Side-chain swaps in a nanobody against a Chromatiaceae RNA helicase

The surface covered by this nanobody was mostly helical: leucines, an isoleucine and a tryptophan from two stretches of the target, bordered by histidine, arginine and glutamate. The target was an ATP-dependent RNA helicase from Chromatiaceae, possibly just one domain of it. The structures were all predicted, and every judgement of binding was computed from them rather than measured.

Target sequence: MRDDSIFDSDPILSRLDPQTIQQRLGTLIRAYLHTRSRIIARVVVRHIDGLCCHPGFHASPEERCVYRRLSREWRVLAELA

Starting nanobody: EVQLVESGGGLVQAGGSLRLSCAASGSISSDNGMGWYRQAPGKQRVVVASINSEGSARYSNSVKGRFTISRDNAKNTVYLQMNSLKPEDTAVYYCWLVLYLGRIYWGQGTQVTVSS

Predicted starting complex, target first:
Amino acid sequence: MRDDSIFDSDPILSRLDPQTIQQRLGTLIRAYLHTRSRIIARVVVRHIDGLCCHPGFHASPEERCVYRRLSREWRVLAELA
Amino acid sequence: EVQLVESGGGLVQAGGSLRLSCAASGSISSDNGMGWYRQAPGKQRVVVASINSEGSARYSNSVKGRFTISRDNAKNTVYLQMNSLKPEDTAVYYCWLVLYLGRIYWGQGTQVTVSS
């Protein structure tokens, strides 16, 4: 199985419920801690961004600010060697 | 809110040892990860070691066999035992905490300087 297919950035996130994206985020974060994969960190960033832009994500401005900050922080992790 | 406090950095001769500590305070979910990153002058930040709440540890290749990460869940404290230190280990070491929903907290950093 090719690793590239697992990390496809296709737009299916917009079709998922925000709760499903949040659950996948939890799974991805734990996977990052086990593998230390930059690819997984990039997928985490995509899920955070996809959640923030999701039309069904009903969050307060404060909650959205938290997720924007989280996206910036995970981008740092994605760039680490 | 969560705060991280690092301690244990300093100046040490090559071949020596240091033990870093990072205490997390505040409201912390049981499913979390803690770890250490370092950044040397003029270089990018690199991951050193991480440990999850179940005690599963991971290390970068540059520190395997020399560094040991551990944690005390009752105190929400992570430790980094650094043995056989080399000048290339000189860096600012940052503690981090990742909570279940992906919130990340970073320490202020502690300087480790290894002289030859």

Numbering runs sequentially along each chain, with no antibody scheme. Every swap was in the nanobody, and each design was built on and compared with the best so far, the working design.

At the start, the nanobody's D31 in CDR1 formed a salt bridge with target R30, while N52 and R58 in CDR2 hydrogen-bonded to target H34. In CDR3, Y100 leaned on target R30, the backbone of G102 bonded to target W74, and I104 lay across target L70, E73 and W74. Framework residues V47 and W106 covered target L80, E73 and L77.

The first design combined D31G, V98T and I104M and was predicted to bind far worse. Glycine could not keep the salt bridge to target R30, and threonine put a hydroxyl where V98 had grazed the hydrophobic target residues I29 and W74. The variant had no reliable placement on the target, so its new contacts and each swap's share of the loss were unknown.

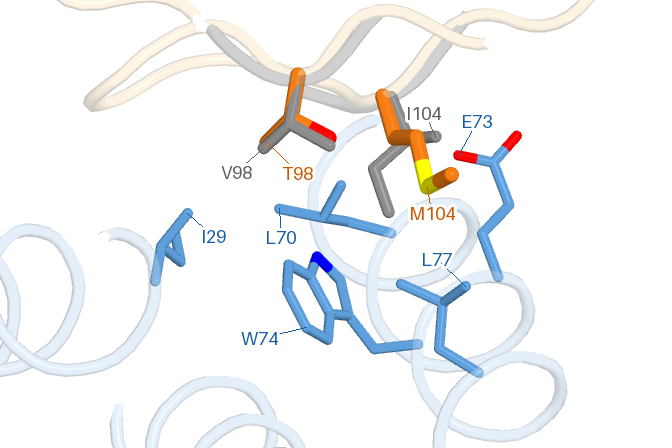
I104M and V98T laid onto the earlier pose near target I29, L70, E73 and W74, with old side chains gray, new ones orange and target residues blue. In every panel, a dashed line is a polar contact in that particular model; the text goes by what most predictions agree on, which may be fewer bonds.

R58G, L101V and I104L together gave a design predicted to bind worse. R58 had bonded to the backbone of target H34 and rested against target R36, a reach that glycine lacks. The two CDR3 swaps were conservative, and L101 had only brushed target I29 and L70, but without a dependable model neither could be cleared.

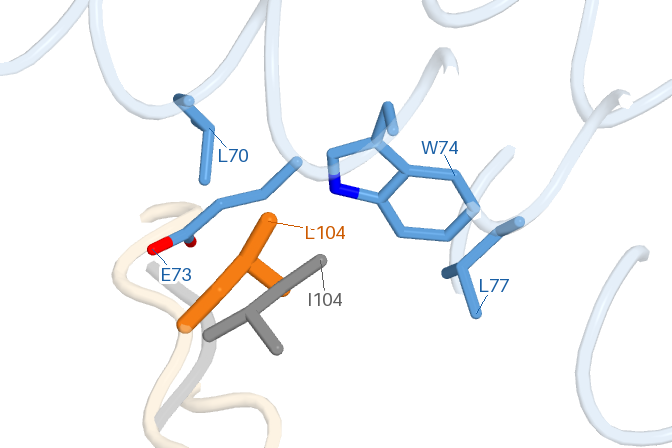
I104L laid onto the earlier pose, with target L70, E73, W74 and L77.

With D31Q, S50Y and V98M, predicted binding was far worse. Glutamine removed the charge facing target R30, and larger side chains replaced S50 in CDR2 and V98, both previously at the fringe of contact. Crowding was possible, though the complex was too uncertain to show it.

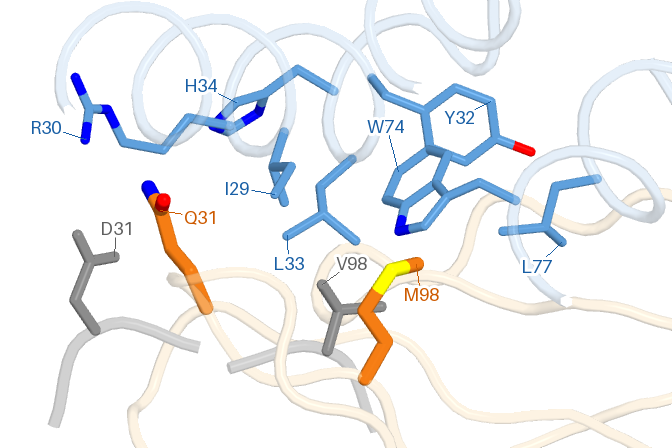
V98M and D31Q, with target I29, R30, L33, H34 and W74.

The design carrying S50Q, S56T and I104T was predicted to bind worse. The two CDR2 serines had made only glancing contact, S50 with target L33 and R36 and S56 with target H34. Threonine at 104 offered less hydrocarbon to target L70 and W74, a plausible cost that the unsettled model could not confirm.

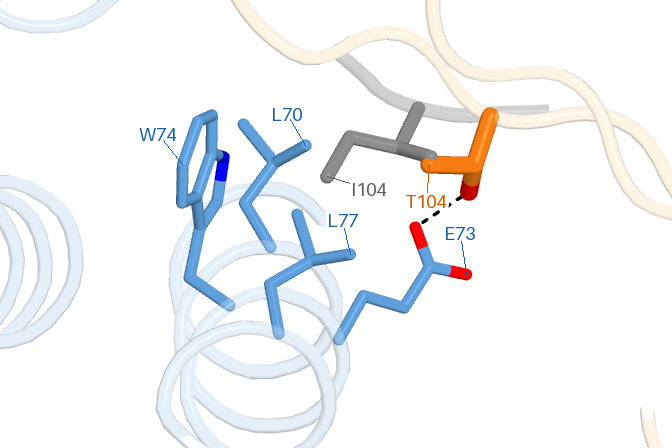
I104T beside target L70, E73, W74 and L77.

D31Y, R58S and I104V were also predicted to bind worse as a set. They removed the charge paired with target R30, shortened the side chain reaching target H34 and trimmed a carbon from position 104. No trustworthy arrangement emerged to separate these effects.

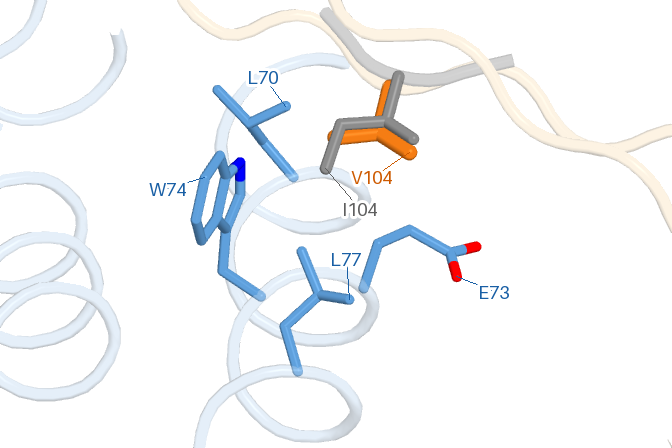
I104V beside target L70, E73, W74 and L77.

Pairing G33Y with G102V made predicted binding worse. Both swaps put side chains where there had been none, one in CDR1 close to target L33, the other at the backbone bond to target W74. Where the new groups went remained uncertain.

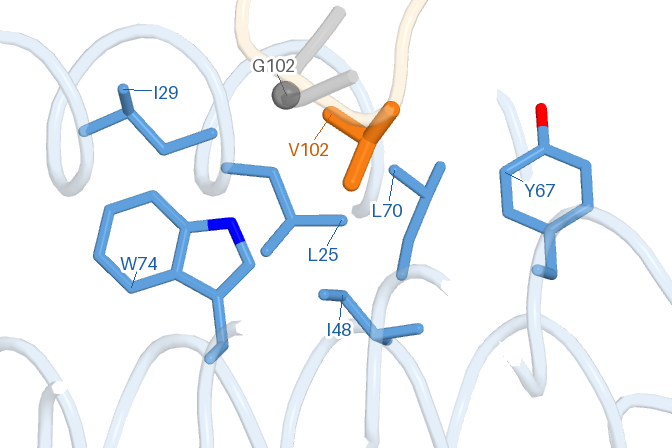
G102V among target residues including I29, Y67, L70 and W74.

G102V alone was predicted to bind worse, so it needed no help from the tyrosine to do harm. Valine could in principle make the same backbone bond to target W74. I inferred that the loop needed glycine's small size or conformational freedom there, although the variant gave no firm geometry to check.

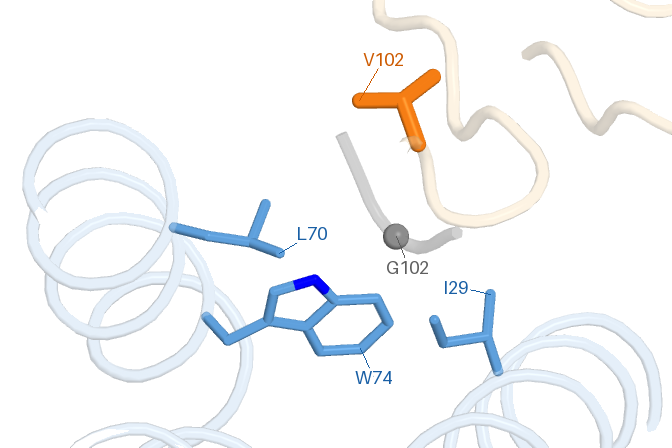
G102V laid onto the earlier pose, with target I29, L70 and W74.

For R58N with I104R, the prediction was far worse binding. Asparagine shortened the reach toward target H34 and R36. Arginine at 104 might have paired with target E73, but it also brought a charge to the hydrophobic L70 and W74 there. The model could not be trusted on either point.

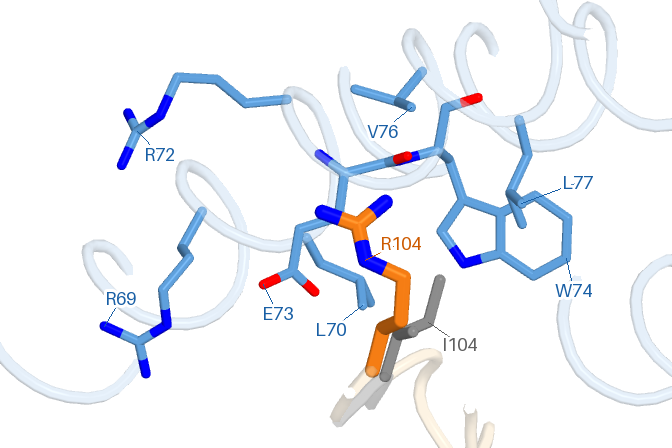
I104R laid onto the earlier pose, with target residues including R69, L70, E73 and W74.

D31L, by itself, was predicted to bind worse. Leucine is close to aspartate in size but cannot form a salt bridge, and the nanobody no longer had a well-defined position. This suggested that the starting arrangement relied on the pairing with target R30, which every swap at 31 so far had removed.

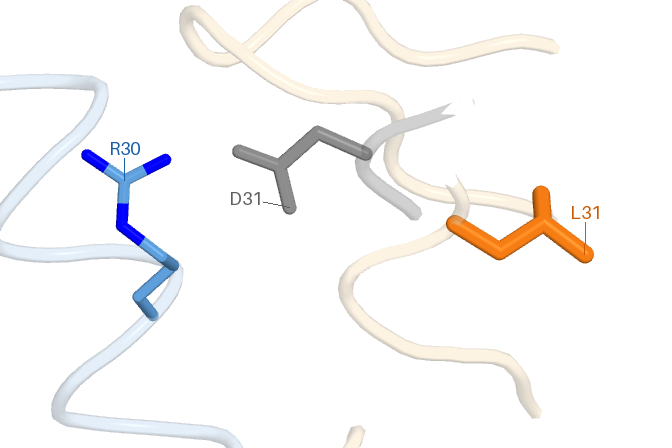
D31L beside target R30.

The combination of G33W and V98L was predicted to bind worse. Both added bulk at positions that had scarcely reached the target, the first near its L33 and the second near its I29 and W74. The indole may have been too large, but no convincing complex showed that.

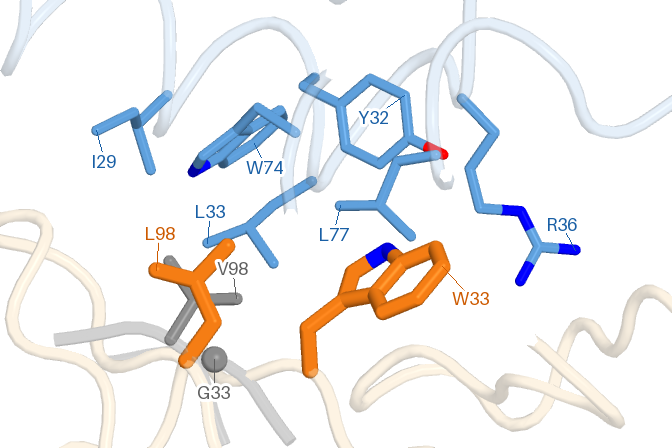
G33W and V98L, with target I29, Y32, L33, R36 and W74.

R58K plus I104A gave worse predicted binding. Lysine retained a long, positive side chain near target H34 and R36, whereas alanine gave up most of the surface offered to target L70, E73 and W74. Alanine seemed the likelier cause, but the two were not separated and the placement was unreliable.

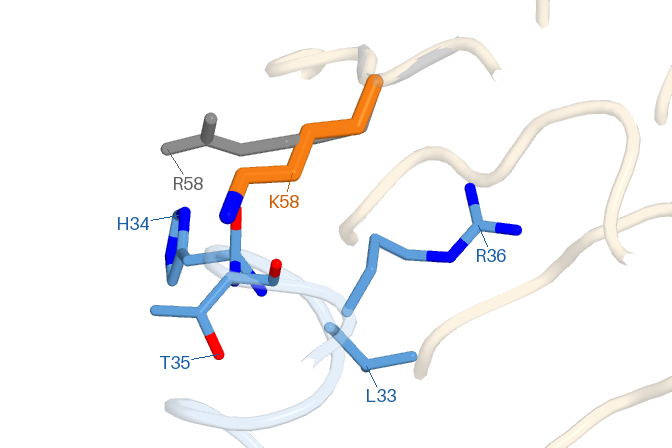
R58K laid onto the earlier pose, with target L33, H34, T35 and R36.

The single swap I104Y was predicted to bind worse. Isoleucine had fitted against target L70, E73 and W74, and a rigid aromatic ring may have been too much for that space, though the new contacts could not be resolved. None of the swaps to this point was kept.

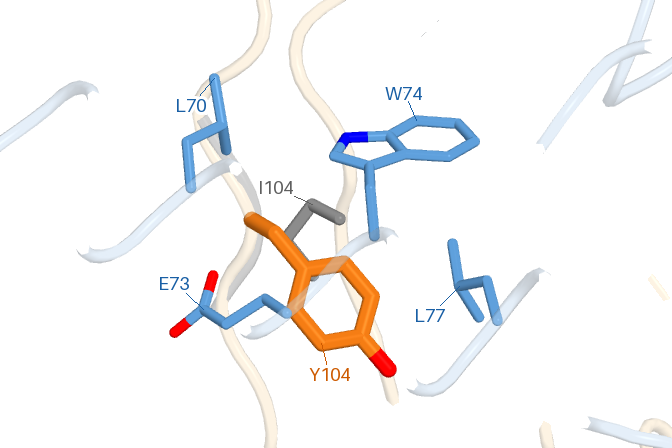
I104Y laid onto the earlier pose, with target L70, E73, W74 and L77.

The single swap Y100D was predicted to bind far better, and it became the working design. Tyrosine had leaned on target R30, yet aspartate made no salt bridge there and only skimmed target I29 and L33. The gains came elsewhere: the nanobody's S50 met target R36, N52 bonded to the backbone of target H34, and W96 settled against target L77. Losing the ring perhaps let the nanobody seat itself differently, since the aspartate's own contacts did not explain the gain.

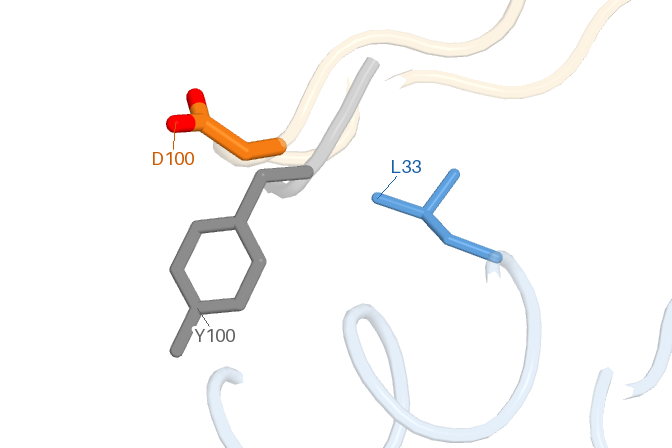
Y100D near target L33, with the old binder laid onto the new pose.

Adding G33L and I104V gave better predicted binding, and both were carried forward. Where glycine had hardly touched the target, the new leucine lay against its Y32 and R36, an aromatic ring and a long side chain that both suit an aliphatic partner. V104 kept isoleucine's latest contacts with target E73, W74 and L77 and added a backbone bond to E73. The nanobody's V98 reached target L77, and S56 bonded to target R36 as S50 let go of it. Against that, N52 lost its bond to the target H34 backbone, and R58 came close to the like charge of R36. Neither swap could take the credit alone.

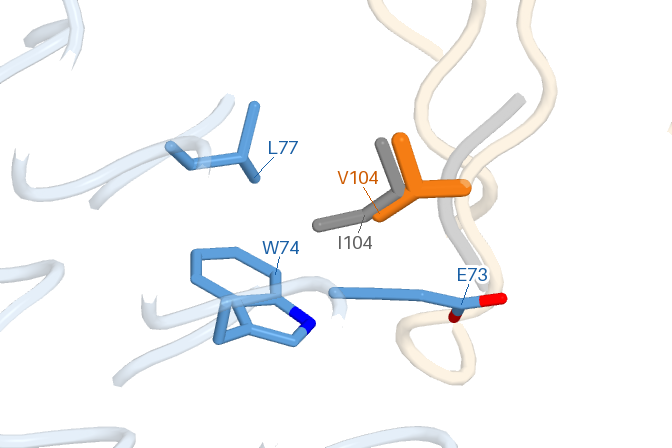
I104V beside target E73, W74 and L77.

With D31G, R58K and L101S, the nanobody was predicted to bind better, and all three joined the working design. D31 had by now left target R30 and only grazed target L33 and H34, so glycine had no salt bridge to lose. K58 did what arginine had been doing, bonding to the backbone of target T35 and lying along R36 despite the shared charge. S101, like leucine, was barely within reach of target I29. The nanobody's N52 gained a bond to the backbone of target L33, but the swapped residues' own contacts offered little explanation.

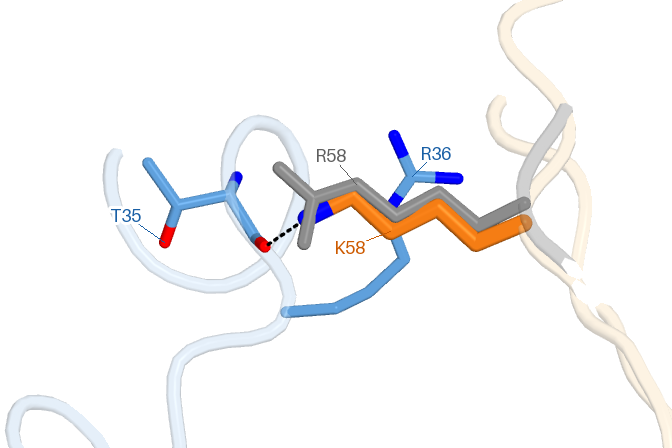
R58K beside target T35 and R36.

E54G with K58R was predicted to bind about as well as the working design and was not adopted. Glycine gave up the hydrogen bond from E54 in CDR2 to target H34, arginine reproduced lysine's contacts, and framework V46 picked up target A81. Either the lost bond mattered little or the other changes offset it.

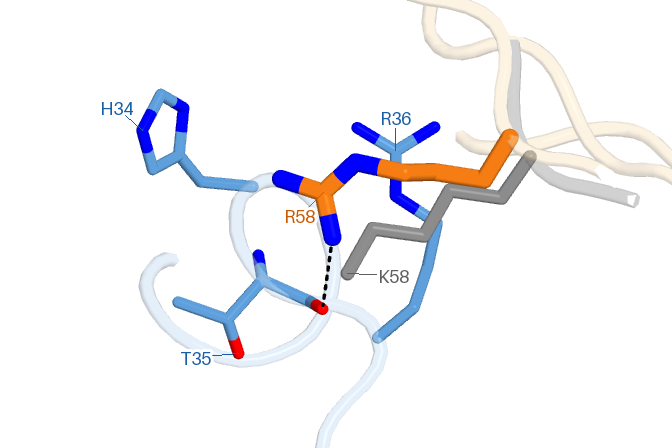
K58R beside target H34, T35 and R36.

S56D, R103W and V104W were together predicted to bind far worse, and were dropped. Locally each looked reasonable. D56 turned a hydrogen bond with target R36 into a salt bridge, W103 covered target V66 and L70 where arginine had only brushed L70, and W104 lay over target E73, V76 and L77. However, position 104 lost target W74, the nanobody's W96 and V98 both left target L77, and W106 left target V76. The new rings probably displaced existing hydrophobic contacts, though no one swap was isolated.

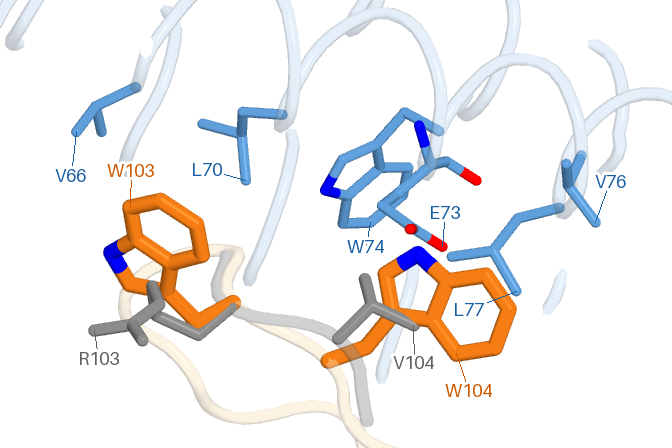
V104W and R103W, with target V66, L70, E73, W74, V76 and L77.

N52L on its own was predicted to bind worse and was not kept. Leucine touched target L33, H34 and R36, but could not replace the asparagine's hydrogen bond to the target L33 backbone. The nanobody's own L33 also lost target Y32. A new backbone bond from S50 to target R36 apparently did not compensate, suggesting that position 52 needed a polar side chain.

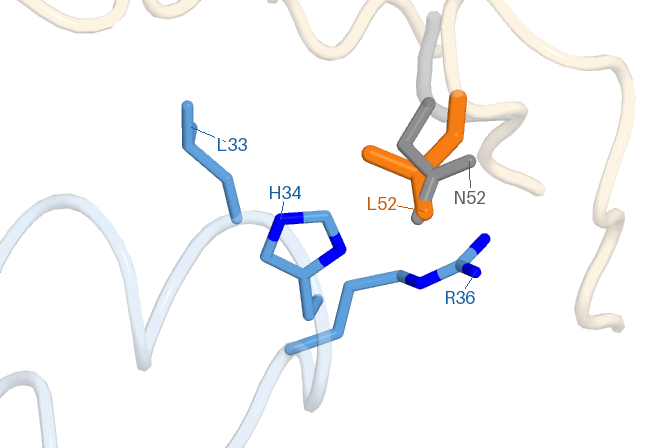
N52L beside target L33, H34 and R36.

The best design overall carried D31G, G33L, R58K, Y100D, L101S and I104V. It had a confidently modelled interface and was predicted to bind far better than the starting nanobody.

Final nanobody: EVQLVESGGGLVQAGGSLRLSCAASGSISSGNLMGWYRQAPGKQRVVVASINSEGSAKYSNSVKGRFTISRDNAKNTVYLQMNSLKPEDTAVYYCWLVLDSGRVYWGQGTQVTVSS

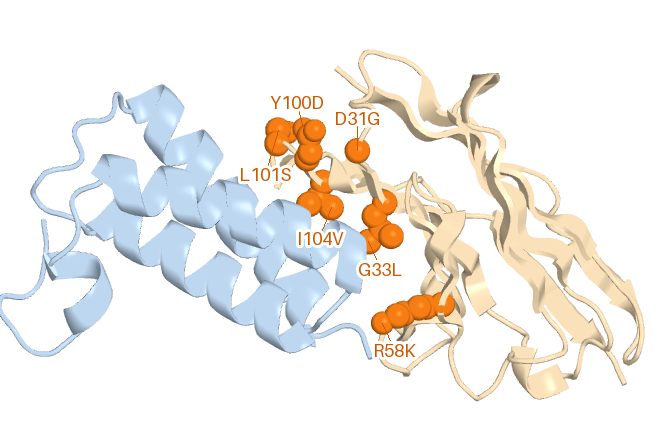
The whole final complex, with the target pale blue, the nanobody pale orange and side chains that differ from the start as orange spheres.

For this target, the predictions favored hydrophobic cover of its W74, V76 and L77, supplied by the nanobody's W96, V98, V104 and W106, with V47 on target L80. They favored a compact aliphatic residue at 104, glycine at 102 with its backbone bonded to target W74, and aspartate over tyrosine at 100. Along target Y32 to R36, the preferred design used leucine at 33 and hydrogen bonds from N52, E54, S56 and K58, although E54 looked dispensable and arginine made the same contacts at 58.

The predictions argued against aromatic bulk at 104, valine at 102 and leucine at 52, and against adding contacts at the expense of those around target L77. They also depended on context: D31G, R58K and I104V each appeared in a losing design before Y100D and in an improved one afterward, with different companion swaps. Aspartate at 31 seemed worth protecting only while it paired with target R30.